User: What chemical problem does this site on the Clostridia fluoroacetyl-CoA thioesterase pose for an 80-residue minibinder?

Target sequence: MIGIPKFGPGLTETVQKLITEKDTALHFGSGALKTLLATPVLTALMIEATAKMIDPKLPEGLITIGKSINITHEKPTPAGMTVTVKAELKEIDGNRLLFQLKAYDELGEIGHGIHERYIVSHSGILKSAEDRKKLLESKD

Starting binder: MKIKIERFKDKNGKDAIRLRLDGYTIDVSYSRDEDGYYNLTVRYDDPDYQPLSVLGMPSFEDVVEFAKRLIREYVREAEQ

Reply: The binder has to cover greasy side chains while satisfying the polar backbone of an exposed strand edge. At the start, its fifth strand pairs with target I119 and S121, beside a nonpolar patch formed by target P59, L62 and V120. The target's N-terminal loop and a helix flank this area. All structures and binding effects here are computed, not measured.

User: Should I prioritize Y37F/L55Q when choosing which binders to make?

Reply: Yes, predicted binding rises, and this becomes the template, the design that subsequent substitutions build on and are compared with. Without its hydroxyl, binder residue 37 loses hydrogen bonds to target D131 and the S128 backbone, but keeps its packing on G124 and S128 and adds K127. Binder Q55 trades leucine's packing on target N95, Y118 and V120 for a hydrogen bond to N95, preserving the strand pairing. This trial cannot apportion the credit.

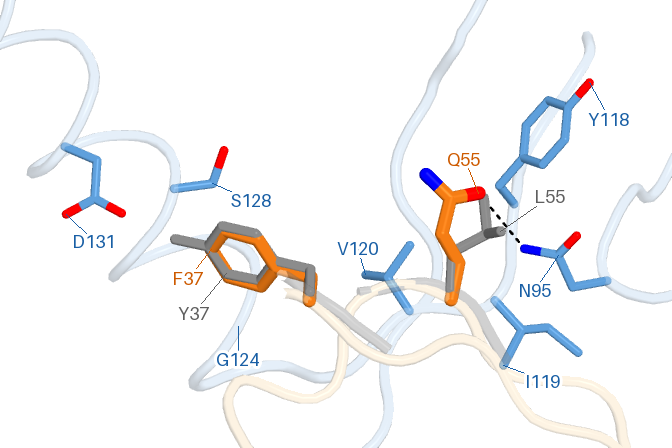
Y37F and L55Q near target N95, Y118, G124 and S128, with old side chains gray, new ones orange and target residues blue. The close-ups each come from a single predicted structure, whose polar contacts are dashed; only those that persist from model to model count as bonds in the text.

User: What verdict would you give P58H/F66I?

Reply: Very unfavourable; predicted binding drops sharply. In place of proline's packing on target S123 and G124, binder H58 hydrogen-bonds to S128 and the G124 backbone, while binder F37 loses its contacts with that helix. Binder I66 keeps target L62 but misses P59, which phenylalanine reaches. Displacing either ring could outweigh the new bonds.

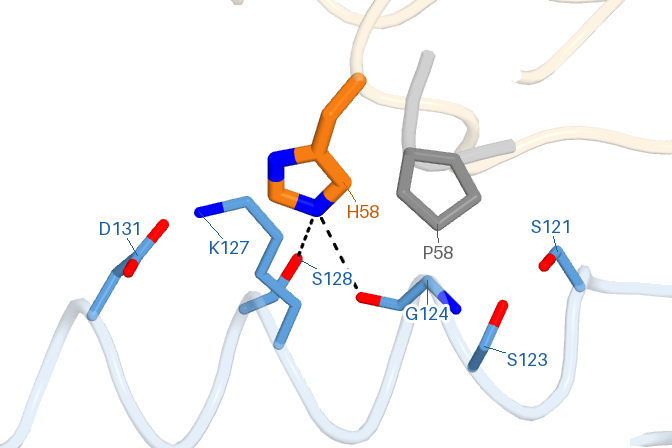
P58H beside target G124, K127 and S128.

User: Rate P58Y/F66A as a modification.

Reply: Most likely very harmful, with no reliable bound arrangement predicted. Tyrosine may be too bulky for proline's place against target S123 and G124, and alanine is probably too short to cover target P59 and L62.

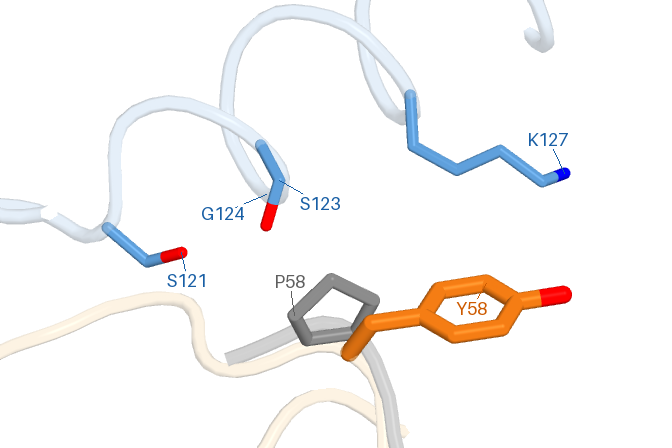
P58Y beside target S123, G124 and K127.

User: Good or bad for binding: S53T/Q55L?

Reply: Very bad, by prediction. Binder T53 meets target G94 and N95 just as serine does. Binder L55 keeps the strand pairing but replaces the hydrogen bond to N95 with packing, and binder L52 loses target P5. Threonine's extra methyl might crowd the target loop, though the pair leaves the cause open.

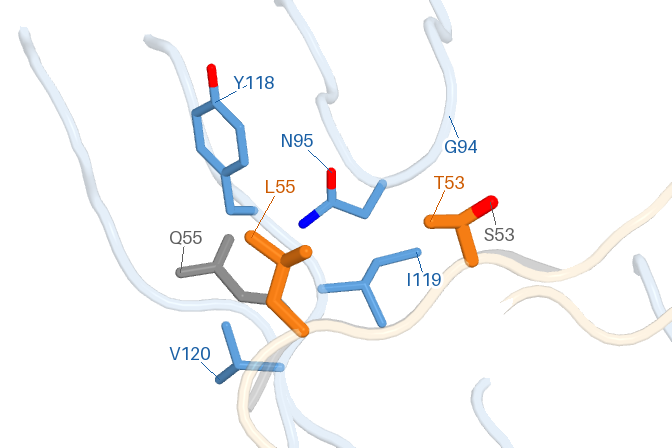
S53T and Q55L near target G94, N95 and Y118.

User: Does R69Q/Y74F deserve priority?

Reply: Not particularly; predicted binding is about the same, and the template stays. Binder Q69 hydrogen-bonds to the backbone of target E60, a residue arginine only grazes. Binder F74 loses tyrosine's steady contact with target I4, while binder Y49 picks up target G3. These shifts may cancel, or each may matter little.

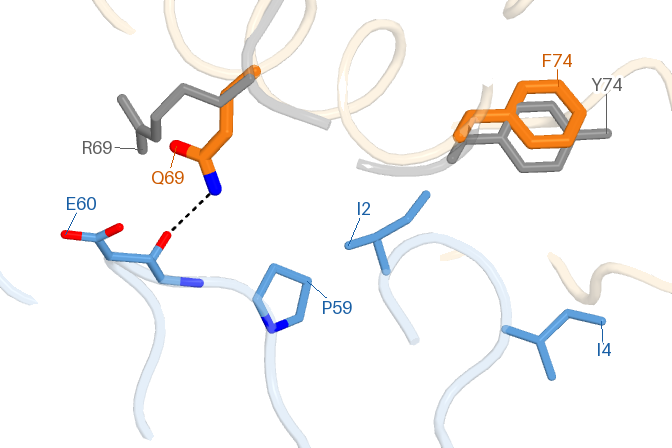
R69Q and Y74F near target I4, P59 and E60.

User: What is the verdict on M57R?

Reply: Strongly unfavourable; predicted binding falls so far that no dependable complex emerges. Binder M57 rests on target S121, next to the paired strands. A longer, charged side chain may be hard to fit and keep hydrated there.

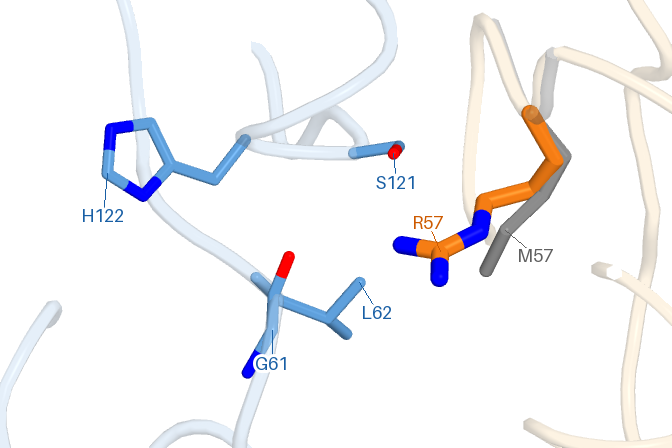
M57R, laid onto the earlier design's pose, near target L62, S121 and H122.

User: How would you rate S53E?

Reply: Harmful, the predictions suggest. Binder E53 still lies against target G94 and N95, but binder Y44 and Y49 lose target I4, and binder L52 loses target P5. Accommodating the larger, charged group may shift the binder away from the target's N-terminal loop.

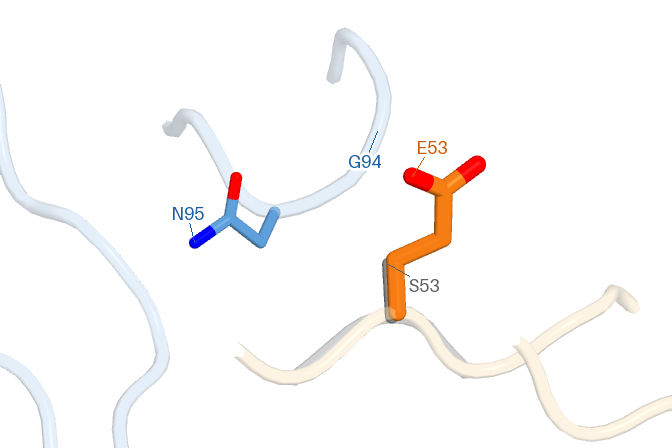
S53E against target G94 and N95.

User: Is M1D/Q50R good or bad?

Reply: Good; predicted binding improves, making this the template. Binder residue 1 has no steady target contact in either form. Binder Q50 only brushes target F7 and I92, whereas R50 settles on I92, plausibly using the nonpolar stretch of its long side chain. Binder E73 also gains target I4. Arginine is the likelier contributor, but it is not isolated.

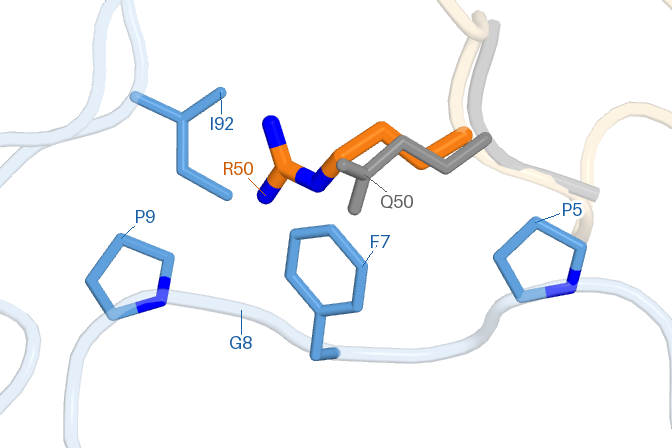
Q50R near target P5, F7 and I92.

User: Should I prioritize S53P?

Reply: No, predicted binding falls steeply. Contact with target G94 and N95 persists, but binder R50, L52 and V54 lose target I92, P5 and V120, respectively. Proline restricts the backbone and removes its amide hydrogen, so it probably distorts the strand that positions these neighbours.

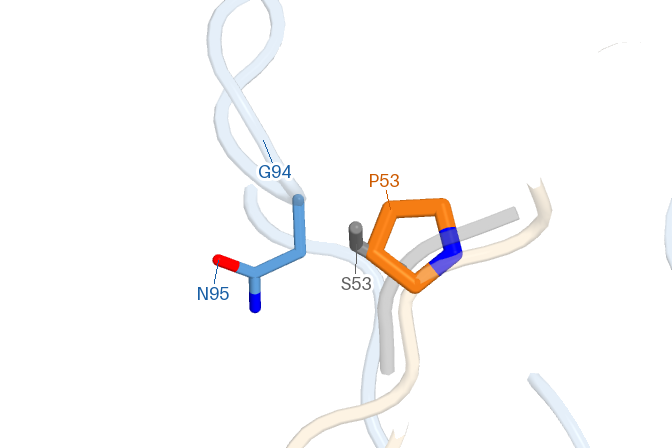
S53P against target G94 and N95.

User: Your verdict on P58D/Q80I?

Reply: Unfavourable; modelled binding goes down. Binder D58 touches target K127 instead of S123 and G124, and binder E73 loses target I4. Neither form of binder residue 80 makes steady contact, so the loss of proline's compact fit is the likelier cause, even with an acid now beside a lysine.

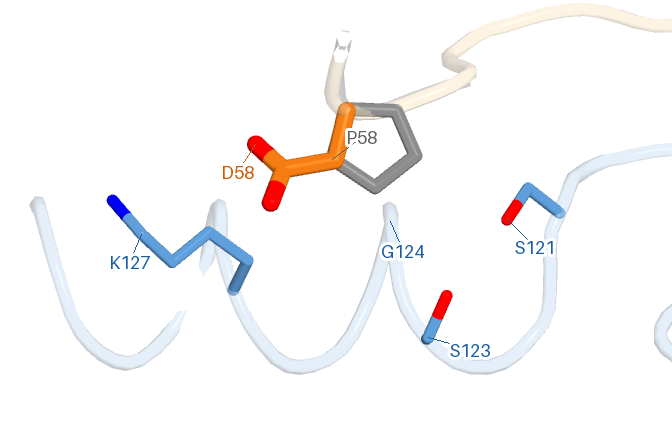
P58D near target S123, G124 and K127.

User: Rate E77L for me.

Reply: Neutral, most likely: predicted binding hardly moves, and the template stands. Both side chains at binder position 77 lie against target I4, so a greasier residue apparently adds little at this edge.

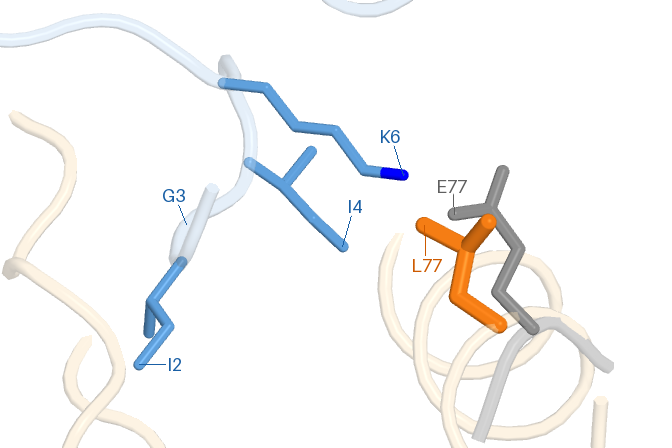
E77L near target G3, I4 and K6.

User: Good or bad: Y49N?

Reply: Good in the predictions, and it is carried forward as the template. Binder N49 keeps tyrosine's contact with target I4. Binder Y44 gains packing and a backbone hydrogen bond at target G3, and binder L70 also reaches G3, although binder E73 loses I4. The smaller residue may let the target's N-terminal loop settle closer.

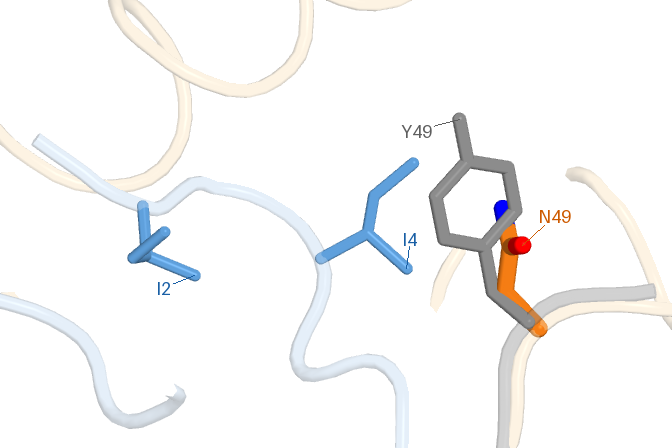
Y49N beside target I2 and I4.

User: Would you prioritize V54S/E77N?

Reply: No, expected binding is far weaker. Binder S54 keeps target L62 but loses V120, putting a hydroxyl on a greasy patch. In this template, binder E77 hydrogen-bonds to the backbone of target G3 and I4, whereas the shorter N77 only skims I2 and G3. Binder Y44 and L70 also lose packing on G3, and binder R50 leaves target I92. Either substitution could be responsible.

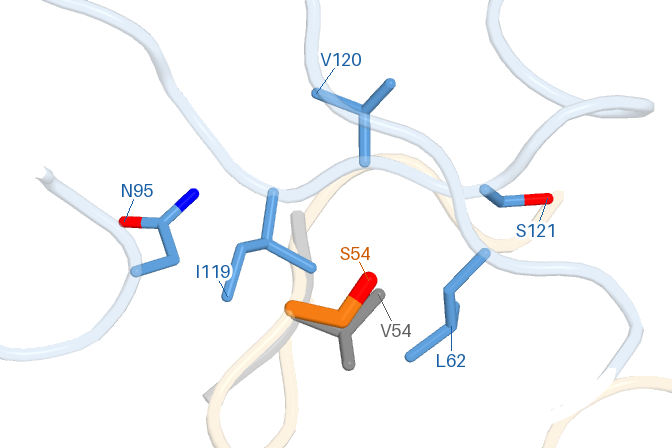
V54S near target L62 and V120.

User: What verdict does G56T/M57S get?

Reply: Very unfavourable, with no trustworthy binding mode predicted. Binder G56 lightly touches target S121 and G124, where a branched side chain may not fit. Serine may also be too short to replace binder M57 against S121. The two effects cannot be separated.

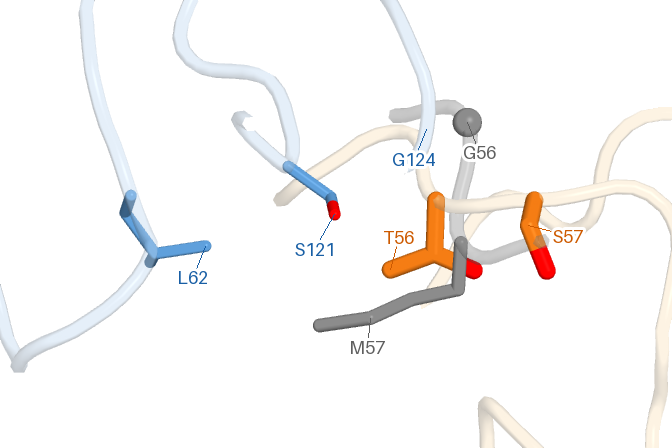
G56T and M57S near target L62, S121 and G124.

User: How do you rate Q55L alone?

Reply: Probably neutral; predicted binding is about level, so the template keeps Q55. Leucine gives up the hydrogen bond to target N95 and packs on N95, Y118 and V120, while the backbone bonds to I119 and S121 persist. This points toward Y37F for the gain with Y37F/L55Q, and S53T for the loss with S53T/Q55L, although those trials use different templates.

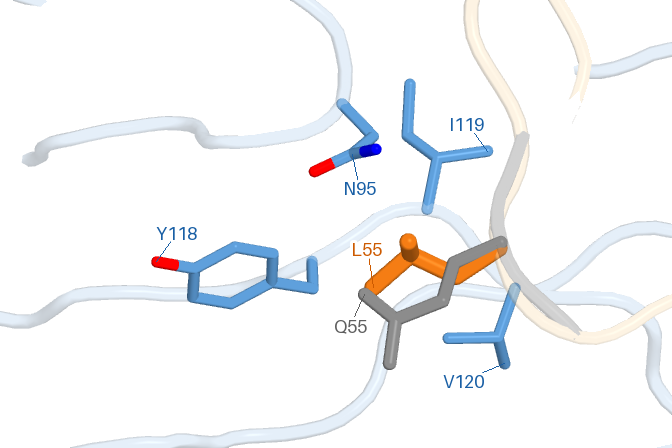
Q55L near target N95, Y118 and V120.

User: Is R50Q/L70T good or bad?

Reply: Bad, as modelled. Binder Q50 exchanges arginine's packing on target I92 for glancing contacts with P5, F7, G8 and I92. Binder T70 loses leucine's contact with target P59 and scarcely reaches G3, and binder M57 leaves target S121. Both shorter side chains cover less surface, so both may contribute.

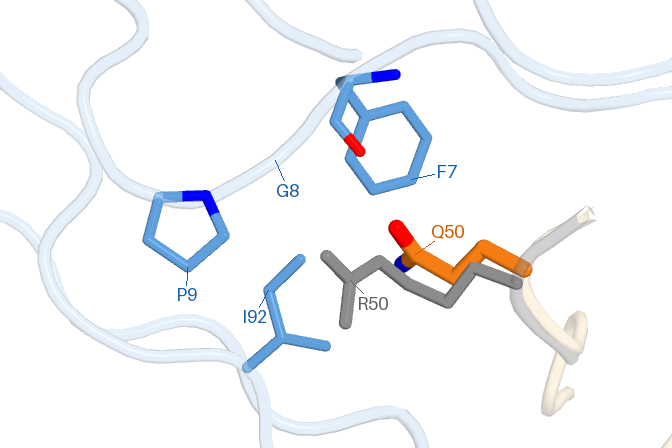
R50Q near target F7, G8 and I92.

User: Should F66A be a priority?

Reply: No, predicted binding drops heavily. Binder A66 makes no steady contact where phenylalanine covers target P59 and L62. Binder L52 also loses L62, and binder Y44 loses target G3. A new salt bridge from binder E77 to target K6 does not compensate. The ring appears to anchor a nonpolar cluster, which fits the poor results of both pairs that replace it.

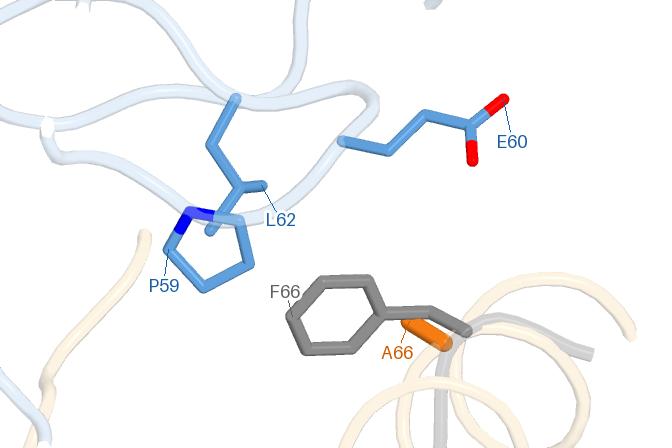
F66A near target P59, E60 and L62.

User: Which design comes out best overall?

Reply: The one carrying M1D/Y37F/Y49N/Q50R/L55Q. Its predicted binding is far better than the starting binder's, and its interface is modelled with confidence.

Final sequence: DKIKIERFKDKNGKDAIRLRLDGYTIDVSYSRDEDGFYNLTVRYDDPDNRPLSVQGMPSFEDVVEFAKRLIREYVREAEQ

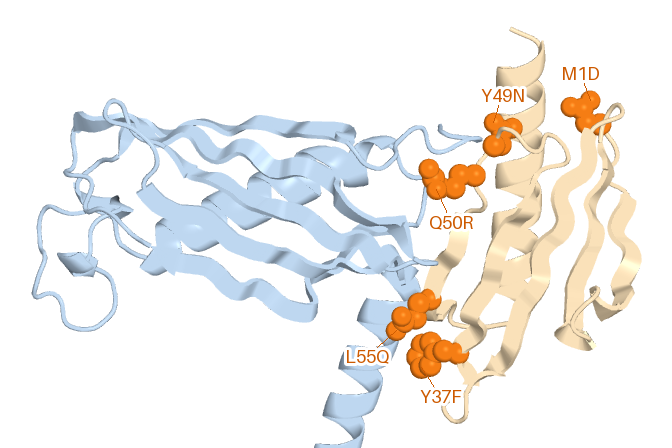
The final complex, with the target pale blue, the binder pale orange and side chains that differ from the start as orange spheres.

User: So what does this target want from a binder?

Reply: The predictions favor a strand paired with target I119 and S121, supported by nonpolar packing. Binder position 55 supplies the pairing with either glutamine or leucine. Binder F66 covers target P59 and L62, with L52, V54 and L70 completing the patch, and its large ring has the clearest support. Binder position 53 suits a small serine against target G94 and N95.

Near target S121 and the adjoining helix, the predictions favor keeping binder G56, M57 and P58 along with F37, though of these only M57 is changed alone. At the margins, they favor asparagine over tyrosine at binder position 49, near target I4, and probably arginine at 50, against target I92.

They argue against shrinking the binder's nonpolar cluster, putting glutamate or proline at 53, or placing arginine at 57. A new hydrogen bond or salt bridge is not expected to pay when it comes at the cost of existing packing.